Designing an antibody against SepF, mutation by mutation

Our target is SepF, a cell division protein, here from environmental samples and possibly just one domain of it. The binder is an antibody Fv.

The target sequence is: MIVHRAVLDDITGIPDILDWLSDGDIVILEMSRLLTAETELKMAVDKIQSFVEADMAGEVIRLGQSRLLLLPSTFDISEGESFAY

The starting antibody is: VH: QVQLVQSGAEVKKPGASVKVSCRASGYTFSISLISWVRQAPGQGLEWMGWIRLKRGTADYSQKLQGRVTMTTDTSTNTVYMELRTLQSDDTAVYYCARHHGPGITLEGEEDPYVWGQGTTVTVSS VL: DVVMTQSPLSLPVTLGQPASISCRSSQSLLLSNGESMLNWFQQGPGQSPRRLIYKASNRASGVPDRFSGSGSGTDFTLKISRVEAEDVGVYYCMQDFQIPYTFGGGTKVEIK

This is the structural model for those sequences.
């Protein structure tokens, strides 16, 4: 299991992201290069969200202003549960 | 690190087929695409197509469409390239190369763009 | 298809002197984010190619700083500030903007 840190330069980068997630890896995706391209940003988020949440039952989580955390189905987000700590 | 190891040299007659293997070892989860590139003797490099290792989906150059098939075996991290109906101008060194597709930049790591050692295919009567 | 044109085809150089290789594409390789999808590879005698430059100007890991790439859109240059004996071989530009990916015809660098 690998955590990938990547910048999405345009929508042609999405297939690599989907392949990583299909391997059970985690992706932290920087979207800042698309923030001024609103239509392309929406297309990218929609495509990623559809694959992650609909197709593989994973999670898409916004991290701050410009990043997404993409989780495959083998991970859950803990709400209301204390971290072991 | 990622290494690509290809199958050995082959000698074929015109009209035959050849199937070359490319096995990824080392750091296999970083491999997204395997391209095949060939180089005729004394000539430049020609991209033949690519395949996504996990999805098994391929895109071929139009010049070779219909004669080339790429397949994967994900259990062994191996890609196969088969070229059919060989002619003498198919004599070349065939390379596999690992890379990411366009549209993405890795943070903290360079996209390695690693090449296999090459497989010499000789087509002669 | 995107046609990649390199010049010169042969480049005899003196050790320690600069070398410069041109690559021109038949269409722009520029992405909307301002980056150009142009690579430079070196192929030593009897060896597999290795990448020197990606996205027109970024030096690949382990590549000496005497190699630099410049240019944008359709016109690109690879420079070697001081040629060393190990720099002999054939240099190729390649576009990875769109499939089919295409290579320039190569520039053979040799020590005169």
């Amino acid at each position: 299991m690998i955590v990938h840190r990547a910048v999405l330069d345009d929508i042609t980068g999405i297939p690599d992201i989907l392949d990583w997630l299909s391997d059970g890896d985690i992706v932290i995706l920087e979207m800042s290069r698309l923030l001024t391209a609103e239509t392309e940003l929406k297309m990218a988020v929609d495509k990623i969200q559809s694959f992650v949440e609909a197709d593989m039952a994973g999670e898409v989580i916004r991290l701050g202003q410009s990043r997404l955390l993409l989780l495959p189905s083998t991970f859950d987000i803990s709400e209301g549960e204390s971290f072991a700590y | 690190q990622v290494q690509l190891v290809q199958s050995g040299a082959e000698v074929k007659k015109p009209g035959a087929s050849v199937k070359v293997s490319c096995r990824a070892s080392g750091y296999t989860f970083s491999i997204s695409l395997i391209s095949w590139v060939r180089q005729a003797p004394g000539q430049g490099l020609e991209w033949m197509g690519w395949i996504r290792l996990k999805r098994g989906t391929a895109d071929y150059s139009q010049k070779l469409q219909g004669r080339v098939t790429m397949t994967t075996d994900t259990s062994t991290n191996t890609v196969y390239m088969e070229l059919r109906t060989l002619q003498s101008d198919d004599t070349a060194v065939y390379y596999c190369a690992r890379h990411h597709g366009p549209g993405i930049t890795l943070e903290g790591e360079e996209d390695p763009y690693v090449w296999g050692q090459g497989t010499t295919v000789t087509v002669s009567s | 298809d995107v046609v990649m044109t390199q010049s010169p085809l042969s480049l005899p150089v003196t050790l320690g002197q600069p070398a410069s290789i041109s690559c021109r594409s038949s269409q722009s390789l520029l992405l909307s984010n301002g980056e150009s999808m142009l690579n430079w590879f070196q192929q030593g005698p009897g060896q597999s190619p290795r990448r020197l430059i990606y996205k027109a100007s970024n030096r690949a890991s382990g590549v000496p700083d005497r190699f630099s790439g410049s240019g944008s859109g359709t016109d690109f240059t690879l420079k070697i500030s001081r040629v060393e004996a190990e720099d002999v071989g054939v240099y190729y530009c390649m576009q990875d903007f769109q499939i089919p990916y295409t290579f320039g015809g190569g520039t053979k660098v040799e020590i005169k």

The site includes a target strand from H4 to L8, the loop residues D9 and D10, and an acidic helix carrying D16, D19, W20 and D23, with R33, E40 and R67 also in reach. Numbering runs sequentially along each chain, without an antibody scheme. I label antibody residues heavy-chain or light-chain, and unlabelled residues are the target's.

Every structure and outcome here comes from computation, and no affinity has been measured. Each trial is compared with the parent, the best design up to that point.

We begin with L to Y at heavy-chain position 106, in CDR-H3, where the leucine rests against W20. For this mutation, predicted binding is steady, and the parent stays. The tyrosine keeps the W20 contact and adds a hydrogen bond to H4. There seems to be room for a ring here, but little reward for it.

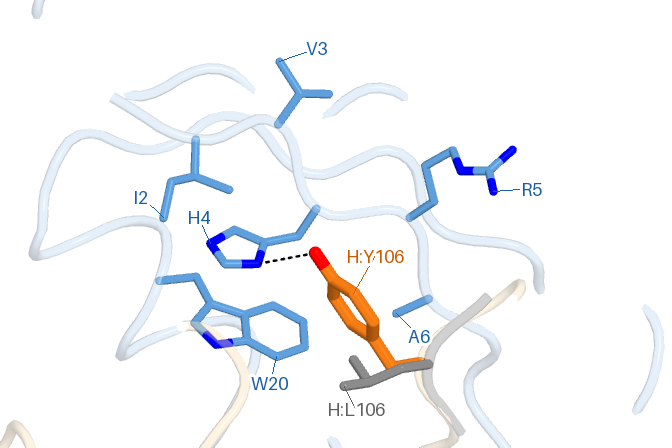
L to Y at heavy-chain position 106 near H4 and W20, with the old side chain gray, the new one orange and target residues blue. Only one of the repeated predictions is pictured each time, with dashes for its possible hydrogen bonds; a bond that most other predictions lack is treated as absent in the text.

Next is S to L at heavy-chain position 32, in CDR-H1. The serine only grazes D16 and D19. The computed outcome, against the parent, is a wash, so we keep the serine. The leucine reaches W20, while heavy-chain K54 stops pressing against D23, and the two effects may cancel.

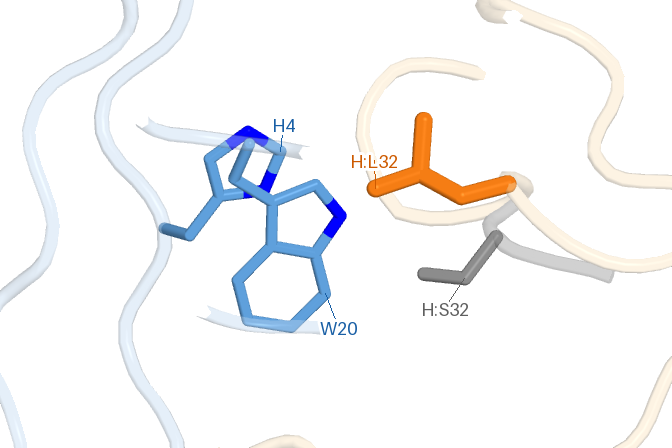
S to L at heavy-chain position 32 near H4 and W20, with the old binder laid onto the new pose.

Now take R to I at heavy-chain position 55, in CDR-H2, where the arginine lies against D19 and forms a salt bridge with it. The model suggests that this leaves affinity where it was, and the arginine stays. Isoleucine still touches D19 but cannot pair with its charge. Heavy-chain I104 and light-chain N33 pick up contacts with D9, which may compensate, or perhaps the bridge is simply worth little.

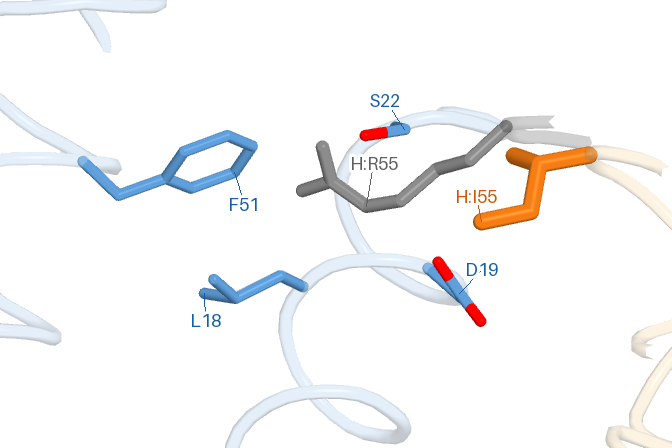
R to I at heavy-chain position 55, with L18, D19, S22 and F51.

The fourth trial is G to N at heavy-chain position 103, in CDR-H3. The glycine's backbone hydrogen-bonds to the backbone of D9 and D10. The predicted outcome is a large loss of binding, and we drop the mutation. The model can no longer place the antibody reliably. Glycine fits tight spaces and takes backbone angles that other residues resist, and the loop may depend on either property.

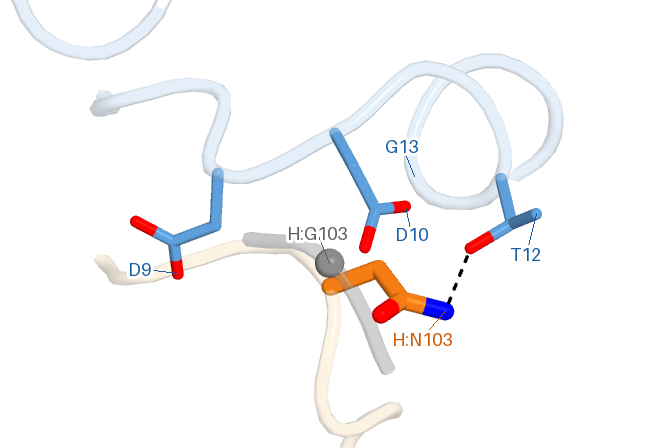
G to N at heavy-chain position 103, with D9, D10, T12 and G13.

Back in CDR-H1, we have Y to F at heavy-chain position 27, where the tyrosine just brushes I2. Modelled binding holds steady, and the parent is unchanged. The phenylalanine has no lasting contact with the target. Elsewhere, heavy-chain R52 loses its bridge to D19, and heavy-chain G101 and P102 lose hydrogen bonds to D16 and G13. The contacts do not explain why this costs so little.

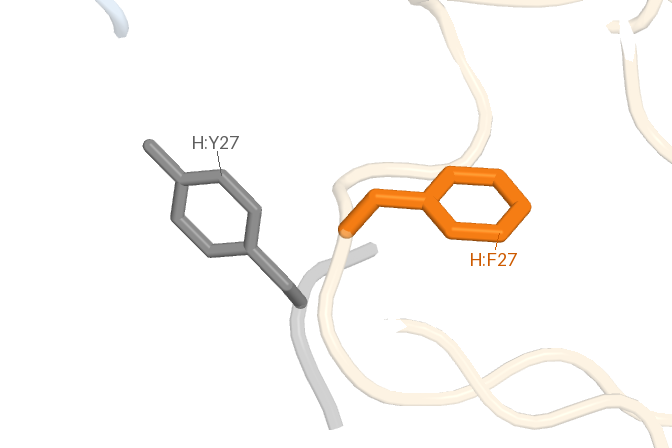
Y to F at heavy-chain position 27, with the old binder laid onto the new pose and no target residue close enough to draw.

Then comes G to A at heavy-chain position 103, the glycine bonded to the backbone of D9 and D10. Relative to the parent, the predicted result is a loss, and the glycine stays. The setback is smaller than with asparagine, but again no trustworthy pose emerges. Even a methyl group is costly, which suggests that the problem is having a side chain at all.

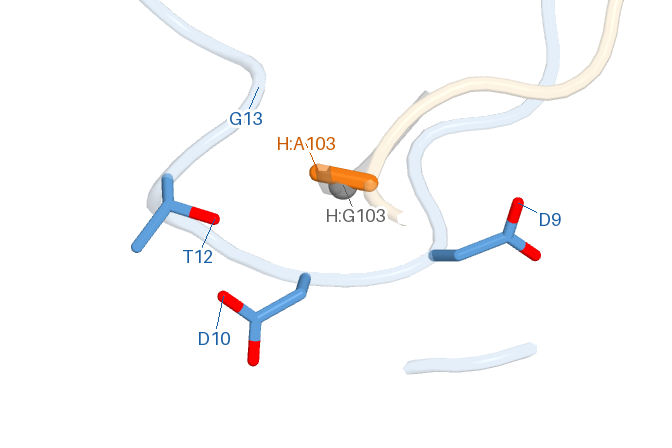
G to A at heavy-chain position 103, with D9, D10, T12 and G13.

Nearby is G to S at heavy-chain position 101, where the glycine's backbone hydrogen-bonds to D16. The model suggests that affinity ends up higher than before, and this becomes the parent. Serine keeps the backbone bond and adds a side-chain hydrogen bond to D16, although heavy-chain P102 loses its backbone bond with G13. A small hydroxyl is a natural partner for a carboxylate, and that probably accounts for the gain.

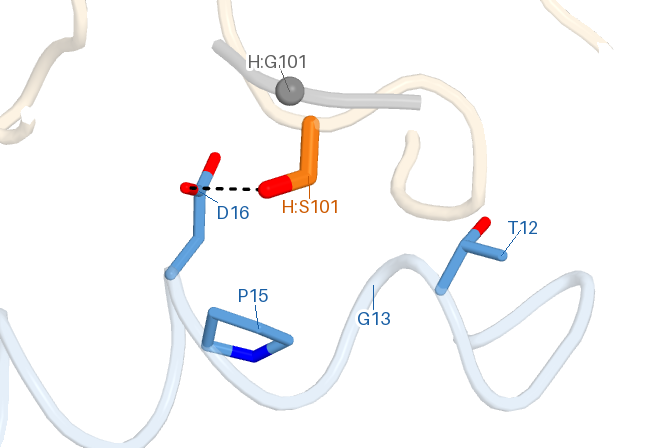
G to S at heavy-chain position 101, with T12, G13, P15 and D16.

We cross to CDR-L1 for E to D at light-chain position 35. In the current parent, the glutamate makes only marginal contact with R33. The computed outcome is no real change in binding, so the glutamate remains. The aspartate forms a salt bridge with R33 but also sits close to the negative D9, so attraction and repulsion may offset each other.

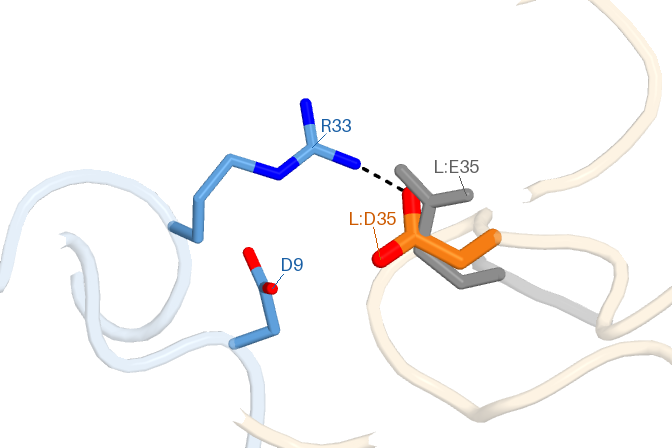
E to D at light-chain position 35, with D9 and R33.

The ninth trial combines S to D at heavy-chain position 30, L to I at heavy-chain position 106, and L to K at light-chain position 31. The serine has no stable target contact, the heavy-chain leucine leans on W20, and the light-chain leucine lies against D10. For this combination, predicted binding is higher, and all three mutations go forward.

Heavy-chain D30 now hydrogen-bonds to W20, heavy-chain I106 keeps the contact with that ring, and light-chain K31 forms a salt bridge with D10. Heavy-chain T105 also gains a backbone bond to D9. On the other side of the ledger, light-chain E35 comes close to the like-charged D9, heavy-chain R52 loses its bridge to D19, and heavy-chain S101 loses its backbone bond to D16. The new polar pairings are plausible contributors, but we cannot credit any single mutation.

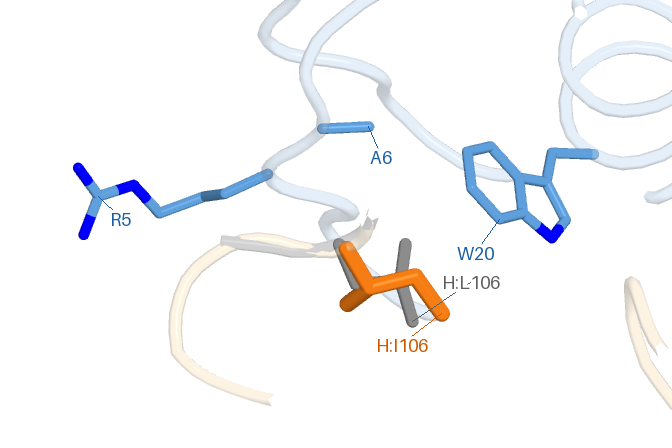
L to I at heavy-chain position 106, with R5, A6 and W20.

Next is E to V at heavy-chain position 107. The glutamate pairs its backbone with that of R5, lies along R5, A6 and V7, and forms a salt bridge with R5, though it is also near the negative E30. Compared with the parent, the modelled outcome is a wash, and we keep the glutamate. Valine retains the backbone bond and the contacts with R5 and A6, but leaves V7. Shedding the repulsion may balance losing the bridge, with the backbone pairing doing much of the work.

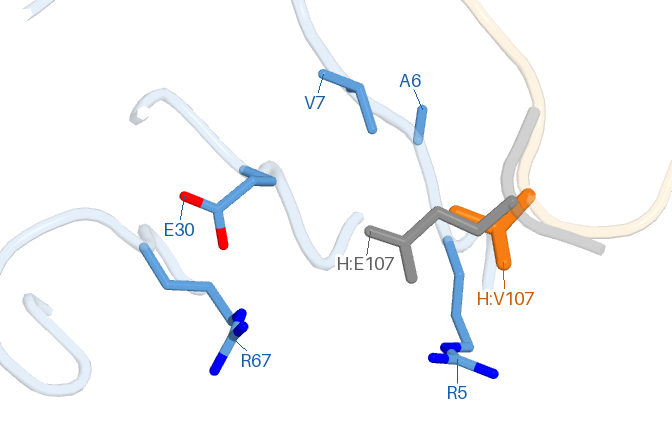
E to V at heavy-chain position 107, with R5, A6, V7, E30 and R67.

Now we combine G to D at heavy-chain position 103, I to L at heavy-chain position 104, and N to D at light-chain position 33. The glycine bonds to D9 and D10, and the isoleucine nestles among A6, D16, I17 and W20. The asparagine hydrogen-bonds to the backbone of D9 and touches R33. The model suggests that affinity falls far lower than before, and the set is discarded. There is no dependable pose to inspect. Given the earlier trials, replacing the glycine is a likely culprit, and adding acids near D9 may hurt too, but the effects cannot be separated.

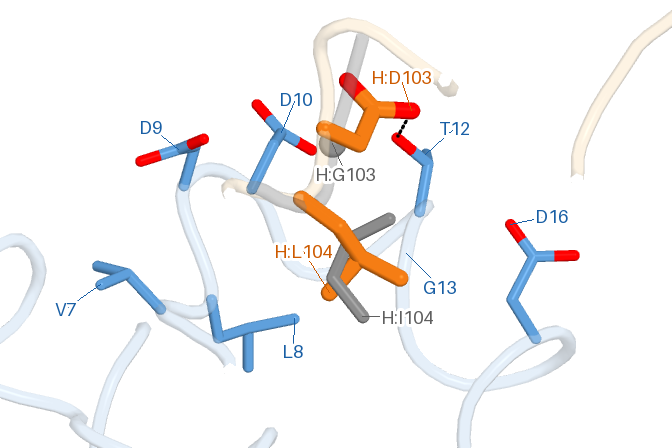
G to D at heavy-chain position 103 and I to L at heavy-chain position 104, with V7, D9, D10, G13 and D16.

We turn to T to R at heavy-chain position 105. The threonine pairs its backbone with V7 and hydrogen-bonds to D9 through both backbone and side chain. The predicted outcome is a gain in binding, giving us a new parent. Arginine keeps the V7 pairing, lies along V7 and D9, and trades the hydrogen bonds to D9 for a salt bridge. Heavy-chain I104 gains contact with G13, while heavy-chain E107 loses contact with A6. The charge pairing and added packing probably outweigh the arginine's closeness to the positive R33.

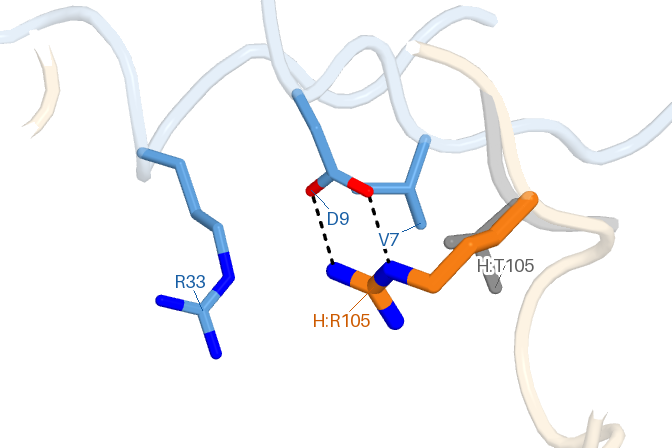
T to R at heavy-chain position 105, with V7, D9 and R33.

In CDR-L1 again, we try S to A at light-chain position 32, where the serine hydrogen-bonds to E40. Computed binding is steady, and the serine stays. Alanine only skims A37 and E40. The lost bond seems to matter little, perhaps because water can serve E40 just as well.

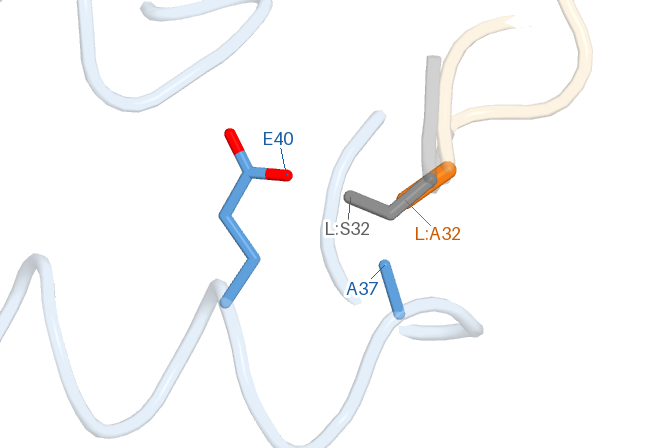
S to A at light-chain position 32, with A37 and E40.

Then we have G to H at heavy-chain position 103, where the glycine still bonds to the backbone of D9 and D10. Against the parent, the predicted result is a large loss, and we keep the glycine. Yet histidine retains those backbone bonds, adds a hydrogen bond to D10, and touches D10 and T12, while heavy-chain S101 loses its bond to D16. These contacts hardly explain so large a drop. Strain from fitting a side chain here is one inference consistent with the other substitutions.

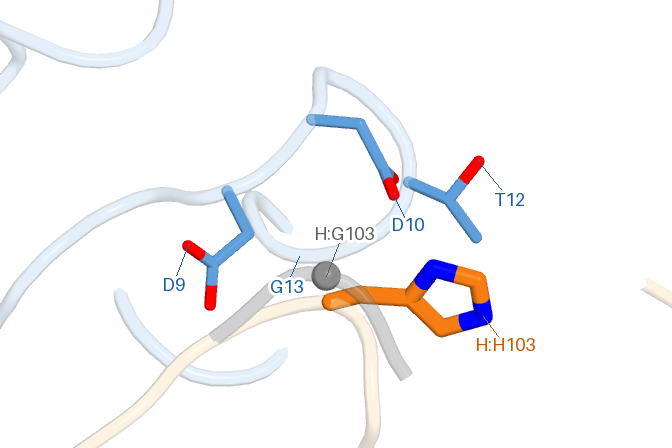
G to H at heavy-chain position 103, with D9, D10, T12 and G13.

The next trial makes the heavy-chain mutations I to V at position 31, K to L at position 54, and E to Q at position 107. The isoleucine touches D16 and W20, and the lysine forms a salt bridge with D23. The glutamate pairs with the backbone of R5, lies along R5 and V7, and now bridges to both R5 and R67. The model suggests that affinity is lower than before, so the parent stands.

The valine keeps its contacts, but the leucine has no lasting partner. The glutamine holds the backbone pairing and the packing, with a hydrogen bond to R5 in place of the bridges. Lost charge pairing is a reasonable explanation. Since valine at heavy-chain position 107 is tolerated in an earlier parent, I suspect the lysine, although nothing isolates it.

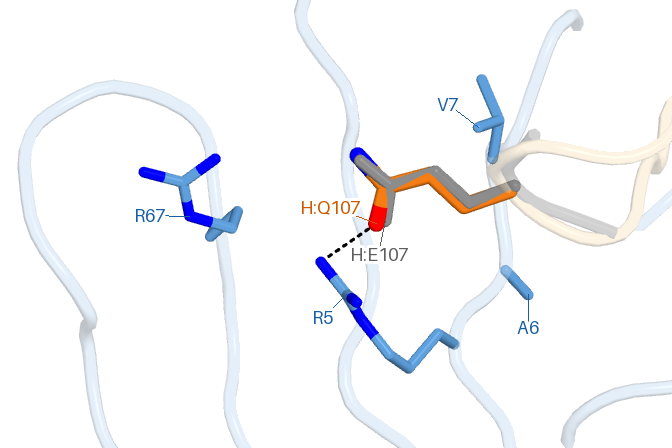
E to Q at heavy-chain position 107, with R5, A6, V7 and R67.

Now consider the heavy-chain mutations K to L at position 54, G to R at position 103, and I to P at position 104. The lysine bridges to D23, the glycine bonds to D9 and D10, and the isoleucine sits among A6, G13, D16, I17 and W20. The computed outcome is a large loss of binding, and none is kept. The model finds no convincing arrangement for the complex. Losing the glycine could be enough, though proline also constrains the backbone and leucine cannot pair with the charge of D23.

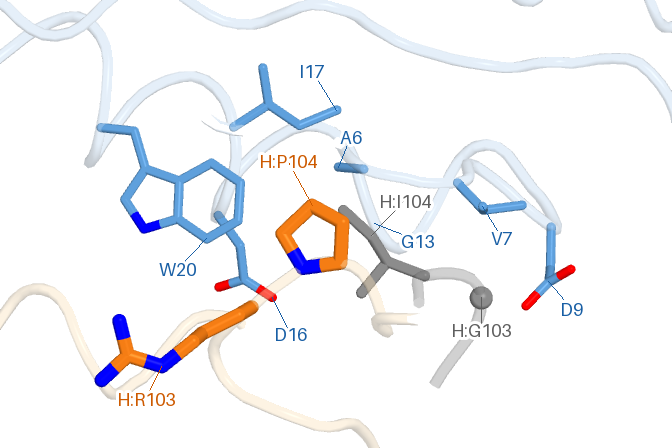
G to R at heavy-chain position 103 and I to P at heavy-chain position 104, with A6, D9, D16, I17 and W20.

The best design overall is therefore the parent from the twelfth trial. It carries heavy-chain D30, S101, R105 and I106, along with light-chain K31. Its predicted binding is far better than that of the starting antibody, and its interface is modelled with confidence.

The final sequence is: VH: QVQLVQSGAEVKKPGASVKVSCRASGYTFDISLISWVRQAPGQGLEWMGWIRLKRGTADYSQKLQGRVTMTTDTSTNTVYMELRTLQSDDTAVYYCARHHSPGIRIEGEEDPYVWGQGTTVTVSS VL: DVVMTQSPLSLPVTLGQPASISCRSSQSLLKSNGESMLNWFQQGPGQSPRRLIYKASNRASGVPDRFSGSGSGTDFTLKISRVEAEDVGVYYCMQDFQIPYTFGGGTKVEIK

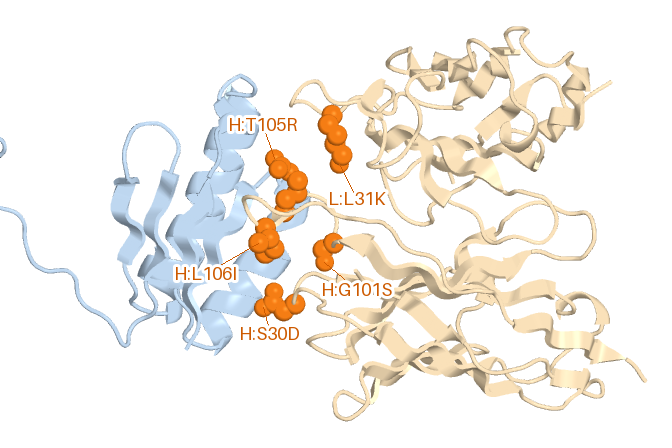
The whole final complex, with the target pale blue, the binder pale orange and the side chains that differ from the start as orange spheres.

So what does this target want? The predictions favor a CDR-H3 that runs along the target strand and its adjoining loop, with heavy-chain positions 103, 105 and 107 pairing backbone to backbone with D9 and D10, V7, and R5, respectively. They favor glycine at heavy-chain position 103, a small hydroxyl at 101 for D16, and arginine at 105 for D9. Heavy-chain I104 fills the space between strand and helix, though it is never varied alone, and heavy-chain position 106 accepts leucine, isoleucine or tyrosine against W20.

Around that core, the favored design meets the acidic helix with heavy-chain R52, K54 and R55, although the last can become isoleucine without predicted cost. Heavy-chain D30 and light-chain K31 are supported only as part of a group, and the lysine's bridge to D10 does not persist in the final model. Heavy-chain position 27 and light-chain positions 32 and 35 tolerate the modest changes tried. The predictions argue against removing the charges at heavy-chain positions 54 and 107 together, and most clearly against any side chain at heavy-chain position 103, even one that appears to add contacts.